Researcher: The target is an FBD domain-containing protein from Brassicaceae, or possibly one domain of it: MPNLRFLKVYKSKDDGNDLLHIPEETEFPRRLRLLHWKAYPRKSLPLRFYLENLVELKMRQSQLQKLWEGTKALTNLKKMDLSWSFNLKELPDFSNTTMLESLVLRGCKNLVEIHSSIGNLRRIEFLQMSFCVKLQVVPALFNLAPLAFVGM

The starting minibinder is: DDEVMRFLRQLKRAVRQSKNGGNWHIPFLIVEDDGDDDGARRTFGRFRAKDGGEEEEEEEEEEEEEEDDDDEDDDEFRRFFRRRRRRRQ

Predicted structure:
């Protein structure tokens, strides 16, 4: 049975506000391991986002305001990059993403706070939050294991 | 019925309907479980809507690499696809 393992969507030139329109109910193939989508056009991921095998999620410059409603089990996720997603207001609960090693939120200028469950990221090695100008203090960060880099 | 082919068809349709469809690049990797111990058959593909045609890379047998433990962002992803892209023009 064929499995889509890696998918990247990007634009060779950014000469406008053109977005790649997909139906709101689009379902990603379940065995996807790497999903990169520059300028993802939706305000949230699909309701049926069940990518339990996902290792890397990269959605730079996205239109996302949130990733999903409720809880999702992304237990294999190691890398998340939402850089320059200007509409992102919140992040999901990290209780089910404890394998995360890299979280990049550079330029998420409307992100206000991060849930205290970020302190559960015992495997985190790289945390970048530069240019998150509205982000409030995140006390749970003091509980993280030694970090290779923390950018504010 | 195939979720992968249905999804890829939806992406092809979205590219065709885009005003600047020729600027969108959608490289992808399909892996088939054929029962080999060392890995699975891999099919590299890419969409571009220059002529509105469907493009699927021919199937290539590839060994599974340490790509599953990527420690970098899209630079390693791009290197993987460059090493597996077609050698002809």
């Amino acid at each position: 049975m064929p499995n889509l393992r890696f998918l990247k969507v990007y634009k060779s030139k950014d000469d406008g506000n053109d977005l790649l329109h997909i139906p709101e109910e689009t379902e990603f193939p379940r065995r996807l391991r790497l999903l990169h989508w520059k300028a993802y056009p939706r305000k949230s991921l699909p309701l049926r986002f069940y990518l339990e095998n996902l290792v890397e999620l990269k959605m730079r410059q996205s239109q996302l305001q949130k990733l999903w409603e409720g809880t999702k089990a992304l237990t294999n996720l190691k890398k998340m990059d939402l850089s320059w997603s200007f509409n992102l207001k919140e992040l999901p609960d990290f209780s089910n993403t404890t394998m995360l090693e890299s979280l990049v939120l550079r330029g998420c200028k409307n992100l206000v706070e991060i849930h205290s469950s970020i302190g559960n990221l015992r495997r985190i090695e790289f945390l970048q939050m530069s240019f998150c100008v509205k982000l409030q203090v995140v006390p749970a960060l003091f509980n993280l294991a030694p970090l290779a880099f923390v950018g504010m | 019925d195939d979720e992968v082919m249905r999804f890829l068809r939806q992406l092809k349709r979205a590219v065709r309907q885009s005003k600047n469809g020729g600027n969108w690049h959608i490289p992808f990797l399909i892996v088939e479980d054929d029962g080999d111990d060392d890995g699975a058959r891999r099919t590299f593909g890419r969409f571009r809507a220059k002529d509105g045609g469907e493009e699927e890379e021919e199937e290539e047998e590839e060994e599974e690499e340490e790509e599953d433990d990527d420690d970098e962002d899209d630079d390693e992803f791009r290197r993987f696809f460059r090493r597996r892209r077609r050698r002809r023009q």

The structures are models, and every verdict on whether binding improves, worsens or holds is computed rather than measured.

What does Pro27Glu do, in the binder's first strand?

Modeller: Predicted affinity rises. Proline packs against the target's Lys8 and Tyr10 and forms a backbone hydrogen bond with Lys8. Glutamate gives up the Lys8 packing, keeps the rest and adds a hydrogen bond to Tyr10. That bond may explain the gain, as may glutamate's better fit to a strand, though contacts also shift elsewhere. This mutant becomes the working design.

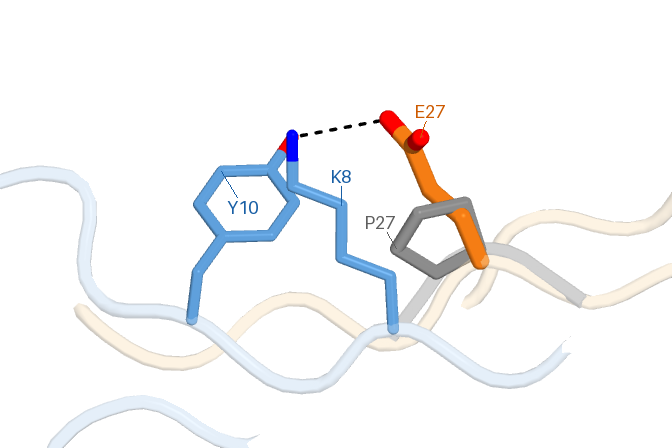
Pro27Glu beside the target's Lys8 and Tyr10, with the old side chain gray, the new one orange and target residues blue. Dashes in these pictures mark polar contacts in a single prediction; the description keeps to bonds found in a majority of the models.

Researcher: What about Val4Gln + Trp24Met, in the first helix and first strand?

Modeller: The mutant underperforms in silico and is dropped. Gln4 retains valine's packing on the target's Asn3, Leu4 and Pro29 and adds hydrogen bonds to the target backbone. Trp24 lies across the target's Val9, Tyr10, Lys11, Asp18, Leu19 and Leu20, hydrogen bonding to Asp18, whereas methionine reaches only Lys11 and Leu20. Losing the broad ring is a plausible cause, but the binder's Glu3 also loses its hold on the target, and neither replacement is tested alone.

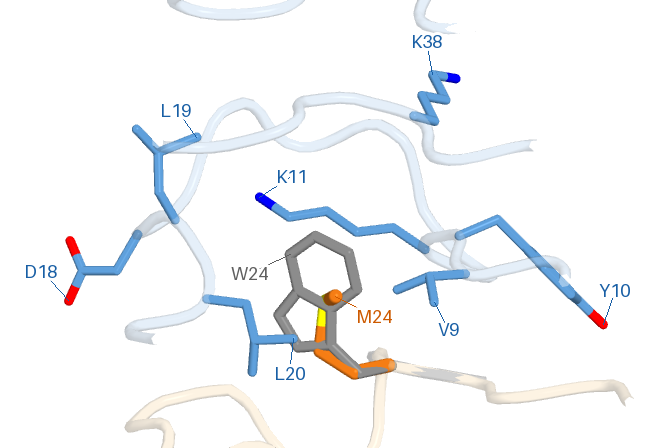
Trp24Met with target residues Val9 to Lys11, Asp18 to Leu20, and Lys38.

Researcher: And Asn23Asp + Phe28Tyr?

Modeller: Predicted affinity holds level, so the working design stays. In the loop before the first strand, Asp23 keeps a backbone-to-backbone hydrogen bond with the target's Ser12 but loses asparagine's other bond there and its packing on Lys13. In the strand, Tyr28 rests on the target's Leu4 just as phenylalanine does.

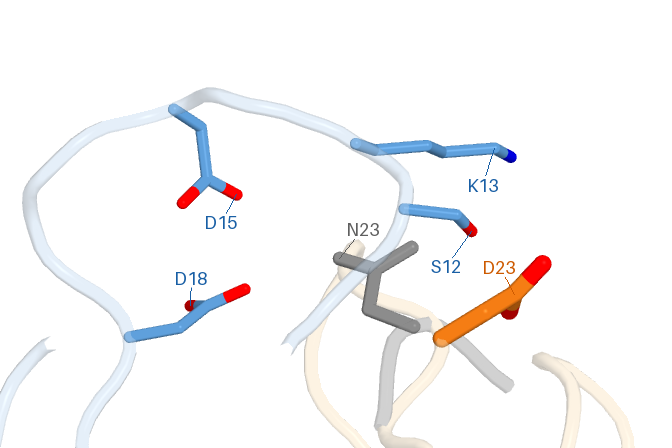
Asn23Asp with the target's Ser12, Lys13, Asp15 and Asp18.

Researcher: How does Asn23Asp + Asp38Gly compare?

Modeller: It is on a par by the score and is not kept. Asp23 preserves the backbone bonds to the target's Ser12 and packs on Lys11 instead of Lys13. Position 38, in a binder loop, has no lasting target contact as either residue, so removing its charge has little direct bearing on the interface.

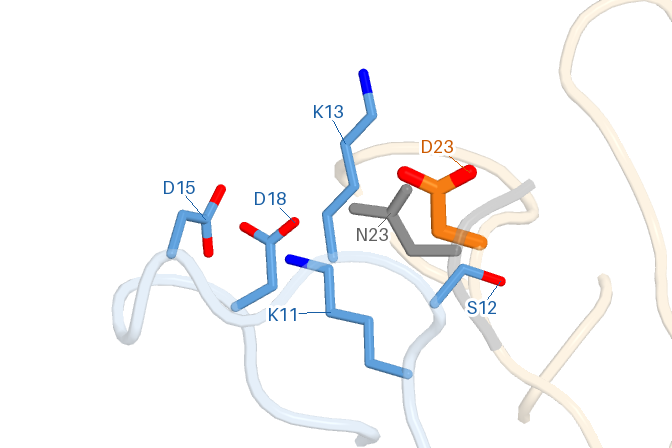
Asn23Asp with target residues Lys11 to Lys13, Asp15 and Asp18.

Researcher: What happens with Glu76Lys + Phe81Trp, in the second helix?

Modeller: Binding is expected to be about the same, and neither is adopted. Position 76 makes no steady target contact with either charge. Phe81 only grazes the target's Phe6, and the larger tryptophan finds no partner. The binder's Asp70 gains a salt bridge to the target's Arg33, while its Arg42 comes near the like-charged Arg5 of the target. These effects might offset each other.

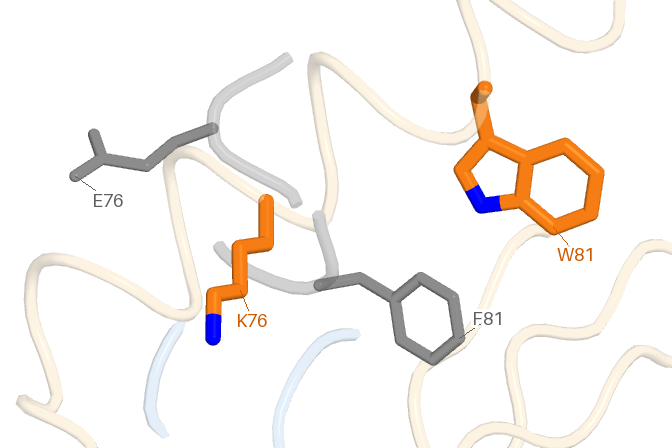
Glu76Lys + Phe81Trp, with the old binder overlaid on the new pose and no target residue near enough to draw.

Researcher: What about Phe7Gly + Asn20Gly?

Modeller: This is expected to be a far weaker binder, and it is discarded. From the first helix, Phe7 packs against the target's Leu4, Leu7, Thr26, Phe28 and Pro29, a largely hydrophobic patch. Glycine merely brushes the target's Glu27. In the loop, Gly20 loses asparagine's contact with the target's Asp18. I suspect the emptied patch matters most, and glycine also tends to destabilize helices, but the paired replacements cannot be separated.

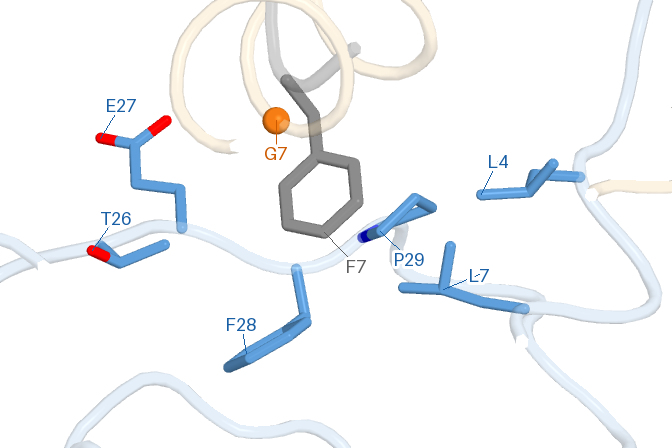
Phe7Gly with the target's Leu4, Leu7 and Thr26 to Pro29.

Researcher: Does Asn23Asp alone make a difference?

Modeller: Predicted affinity barely moves, and Asn23 stays. Aspartate again loses the packing on the target's Lys13 and part of the bonding to Ser12, while the backbone-to-backbone bond survives. That bond needs no particular side chain, which may be why the swap is tolerated.

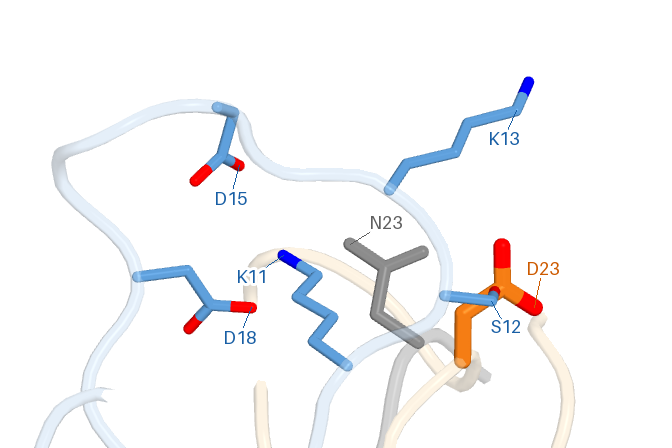
Asn23Asp alone, with the target's Lys11, Ser12, Lys13, Asp15 and Asp18.

Researcher: And Gly35Leu, in the loop after the first strand?

Modeller: It ties in silico and is left out. Neither residue settles against the target. Nearby, the binder's Asp33 gains a hydrogen bond to the target's Asn3 and a salt bridge to Arg31, while the binder's Trp24 loses touch with the target's Asp18, to no net benefit.

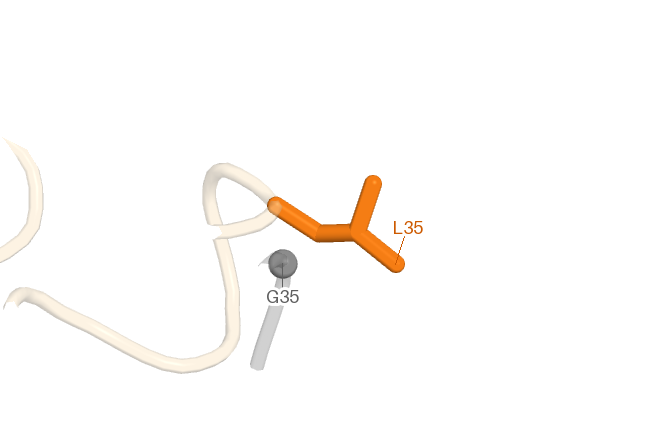
Gly35Leu, with no target residue close enough to draw.

Researcher: How does Glu32Gln + Ala49Val fare?

Modeller: It is superior by the score, and both replacements join the working design. The contacts do not explain why. Glu32, in the first strand, packs on the target's Pro2, while glutamine only skims Met1 and Pro2. Position 49, in the second strand, has no steady target contact either way. Valine generally suits strands, and glutamine removes a charge from a very acidic binder, but either explanation is conjecture.

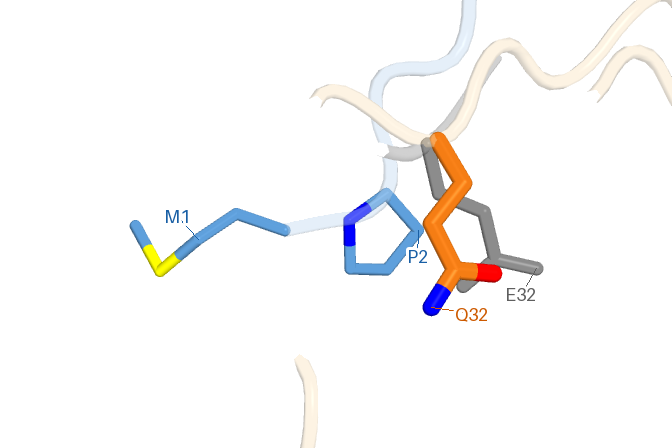
Glu32Gln with the target's Met1 and Pro2.

Researcher: What does Phe77Arg do in the second helix?

Modeller: Predicted affinity is essentially unchanged, so Phe77 remains. Its ring packs on the target's Phe6, and arginine forms no lasting contact in its place. This aromatic pairing appears to contribute little.

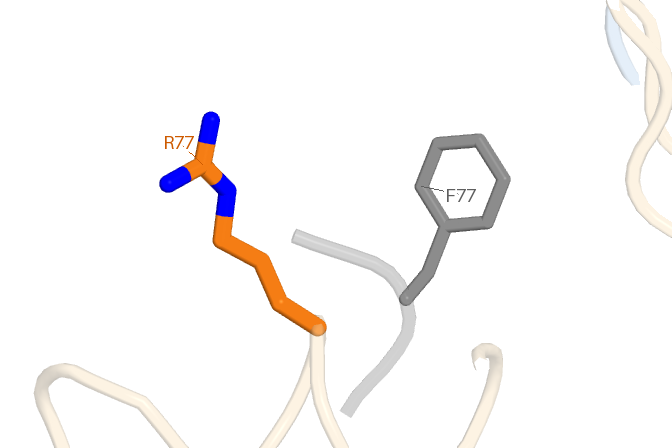
Phe77Arg, with the old binder overlaid on the new pose and no target residue within drawing range.

Researcher: What about the loop replacements Ser18Ala + Asp69Pro?

Modeller: The mutant performs comparably in silico and is not carried forward. Ser18 lightly touches the target's Asp18, Leu19 and Leu20, and alanine just grazes Leu20. Position 69 has no steady target contact before or after. The target's Asp18 trades a hydrogen bond with the binder's Trp24 for one with Asn20, so little seems lost.

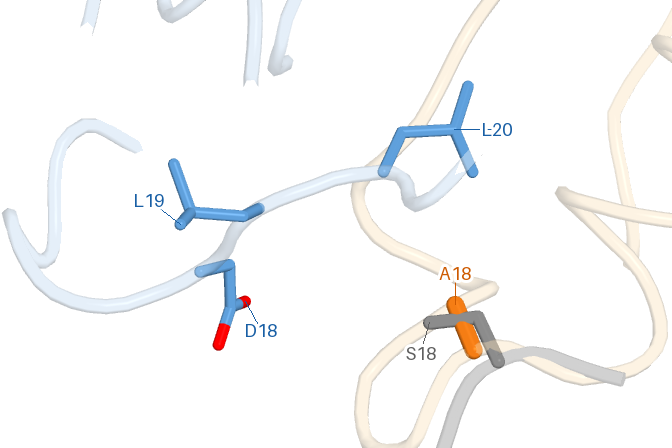
Ser18Ala with the target's Asp18, Leu19 and Leu20.

Researcher: How does Asn23Asp + Phe28Tyr behave now that Gln32 and Val49 are present?

Modeller: It is again level by the score, leaving the working design as it is. Asn23 here also hydrogen bonds to the target's Asp15 and Asp18. Aspartate, a poor partner for other acids, loses those bonds and the Lys13 packing, but its side chain bonds to the target's Ser12, as does the binder's His25. Tyr28 keeps the packing on the target's Leu4.

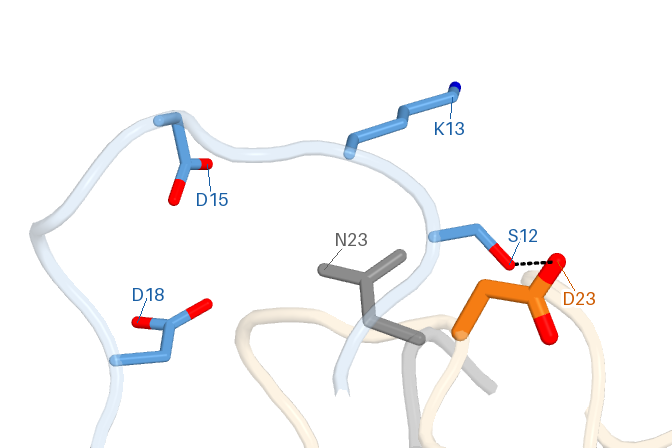
Asn23Asp near the target's Ser12, Lys13, Asp15 and Asp18.

Researcher: And Asn23Asp by itself on this background?

Modeller: Expected binding is much the same, and the replacement is not taken up. Position 23 again lets go of the target's Lys13, Asp15 and Asp18, and the binder's Trp24 parts from Asp18. New bonds from Asp23 and His25 to the target's Ser12 may compensate.

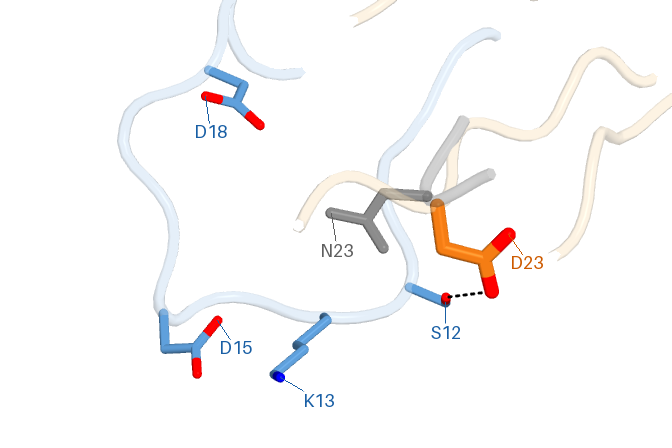
The single replacement Asn23Asp with the target's Ser12, Lys13, Asp15 and Asp18.

Researcher: What comes of Ile30Thr, in the first strand?

Modeller: Predicted affinity stays about even, and Ile30 is retained. Isoleucine packs on the target's Pro2, and threonine on Leu4 instead. Both are beta-branched and comfortable in strands, which may matter more here than hydrophobicity.

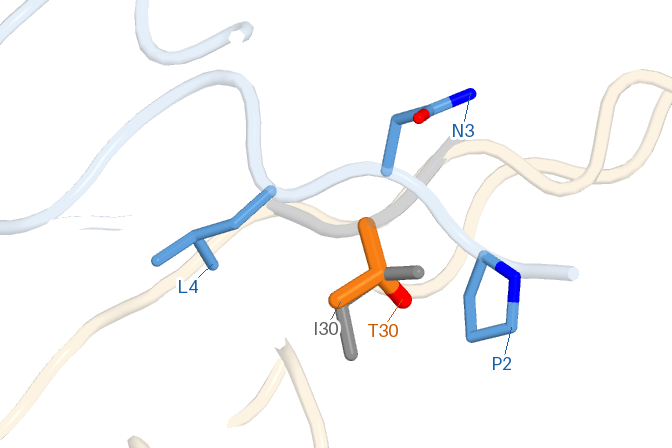
Ile30Thr with the target's Pro2, Asn3 and Leu4.

Researcher: And Phe28Tyr alone?

Modeller: It matches the working design in silico and is not adopted. Either ring packs on the target's Leu4, and the added hydroxyl gains no target partner.

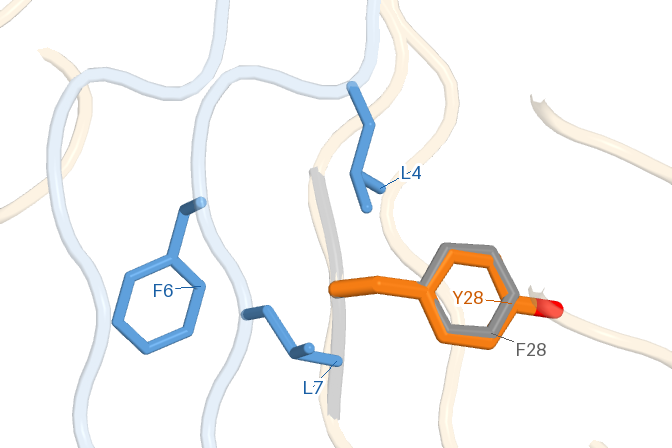
Phe28Tyr with the target's Leu4, Phe6 and Leu7.

Researcher: Which design is best overall?

Modeller: The one carrying Pro27Glu + Glu32Gln + Ala49Val. It is expected to be a far stronger binder than the start, and its interface is modelled with confidence. Its sequence is: DDEVMRFLRQLKRAVRQSKNGGNWHIEFLIVQDDGDDDGARRTFGRFRVKDGGEEEEEEEEEEEEEEDDDDEDDDEFRRFFRRRRRRRQ

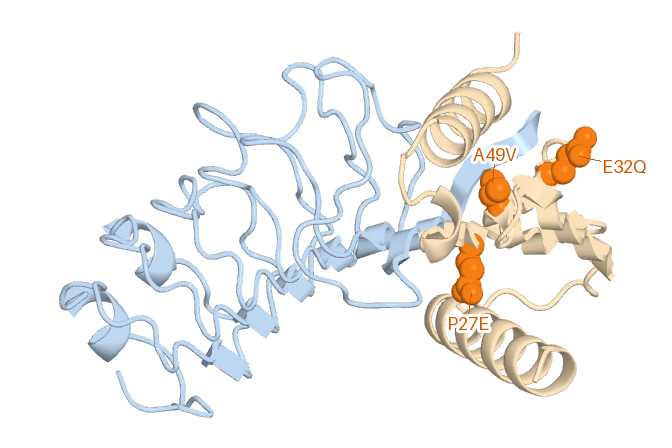
The final complex, with the target pale blue, the binder pale orange and side chains that differ from the start as orange spheres.

Researcher: So what does this target want from a binder?

Modeller: The predictions favor a strand that pairs with the target's backbone, running through binder positions 23, 25, 27, 29, 31 and 33 along the target from Ser12 back to Met1. Within it, glutamate is preferred over proline at 27, where it can hydrogen bond to the target's Tyr10.

Beside that strand, they favor a helix with a hydrophobic face. The binder's Val4, Phe7 and Leu11 cover the target's Leu4, Leu7, Pro29 and Trp37, while Ala14 and Val15 meet Leu20. Large aromatics at binder positions 7 and 24 look worth keeping. Avoid shrinking them, though the evidence in each case comes from a double mutant. Gln32 and Val49 are favored as a pair, for unclear reasons.

The binder tolerates asparagine or aspartate at 23, phenylalanine or tyrosine at 28, and isoleucine or threonine at 30. The replacements tried in its second helix and outlying loops bring no predicted gain.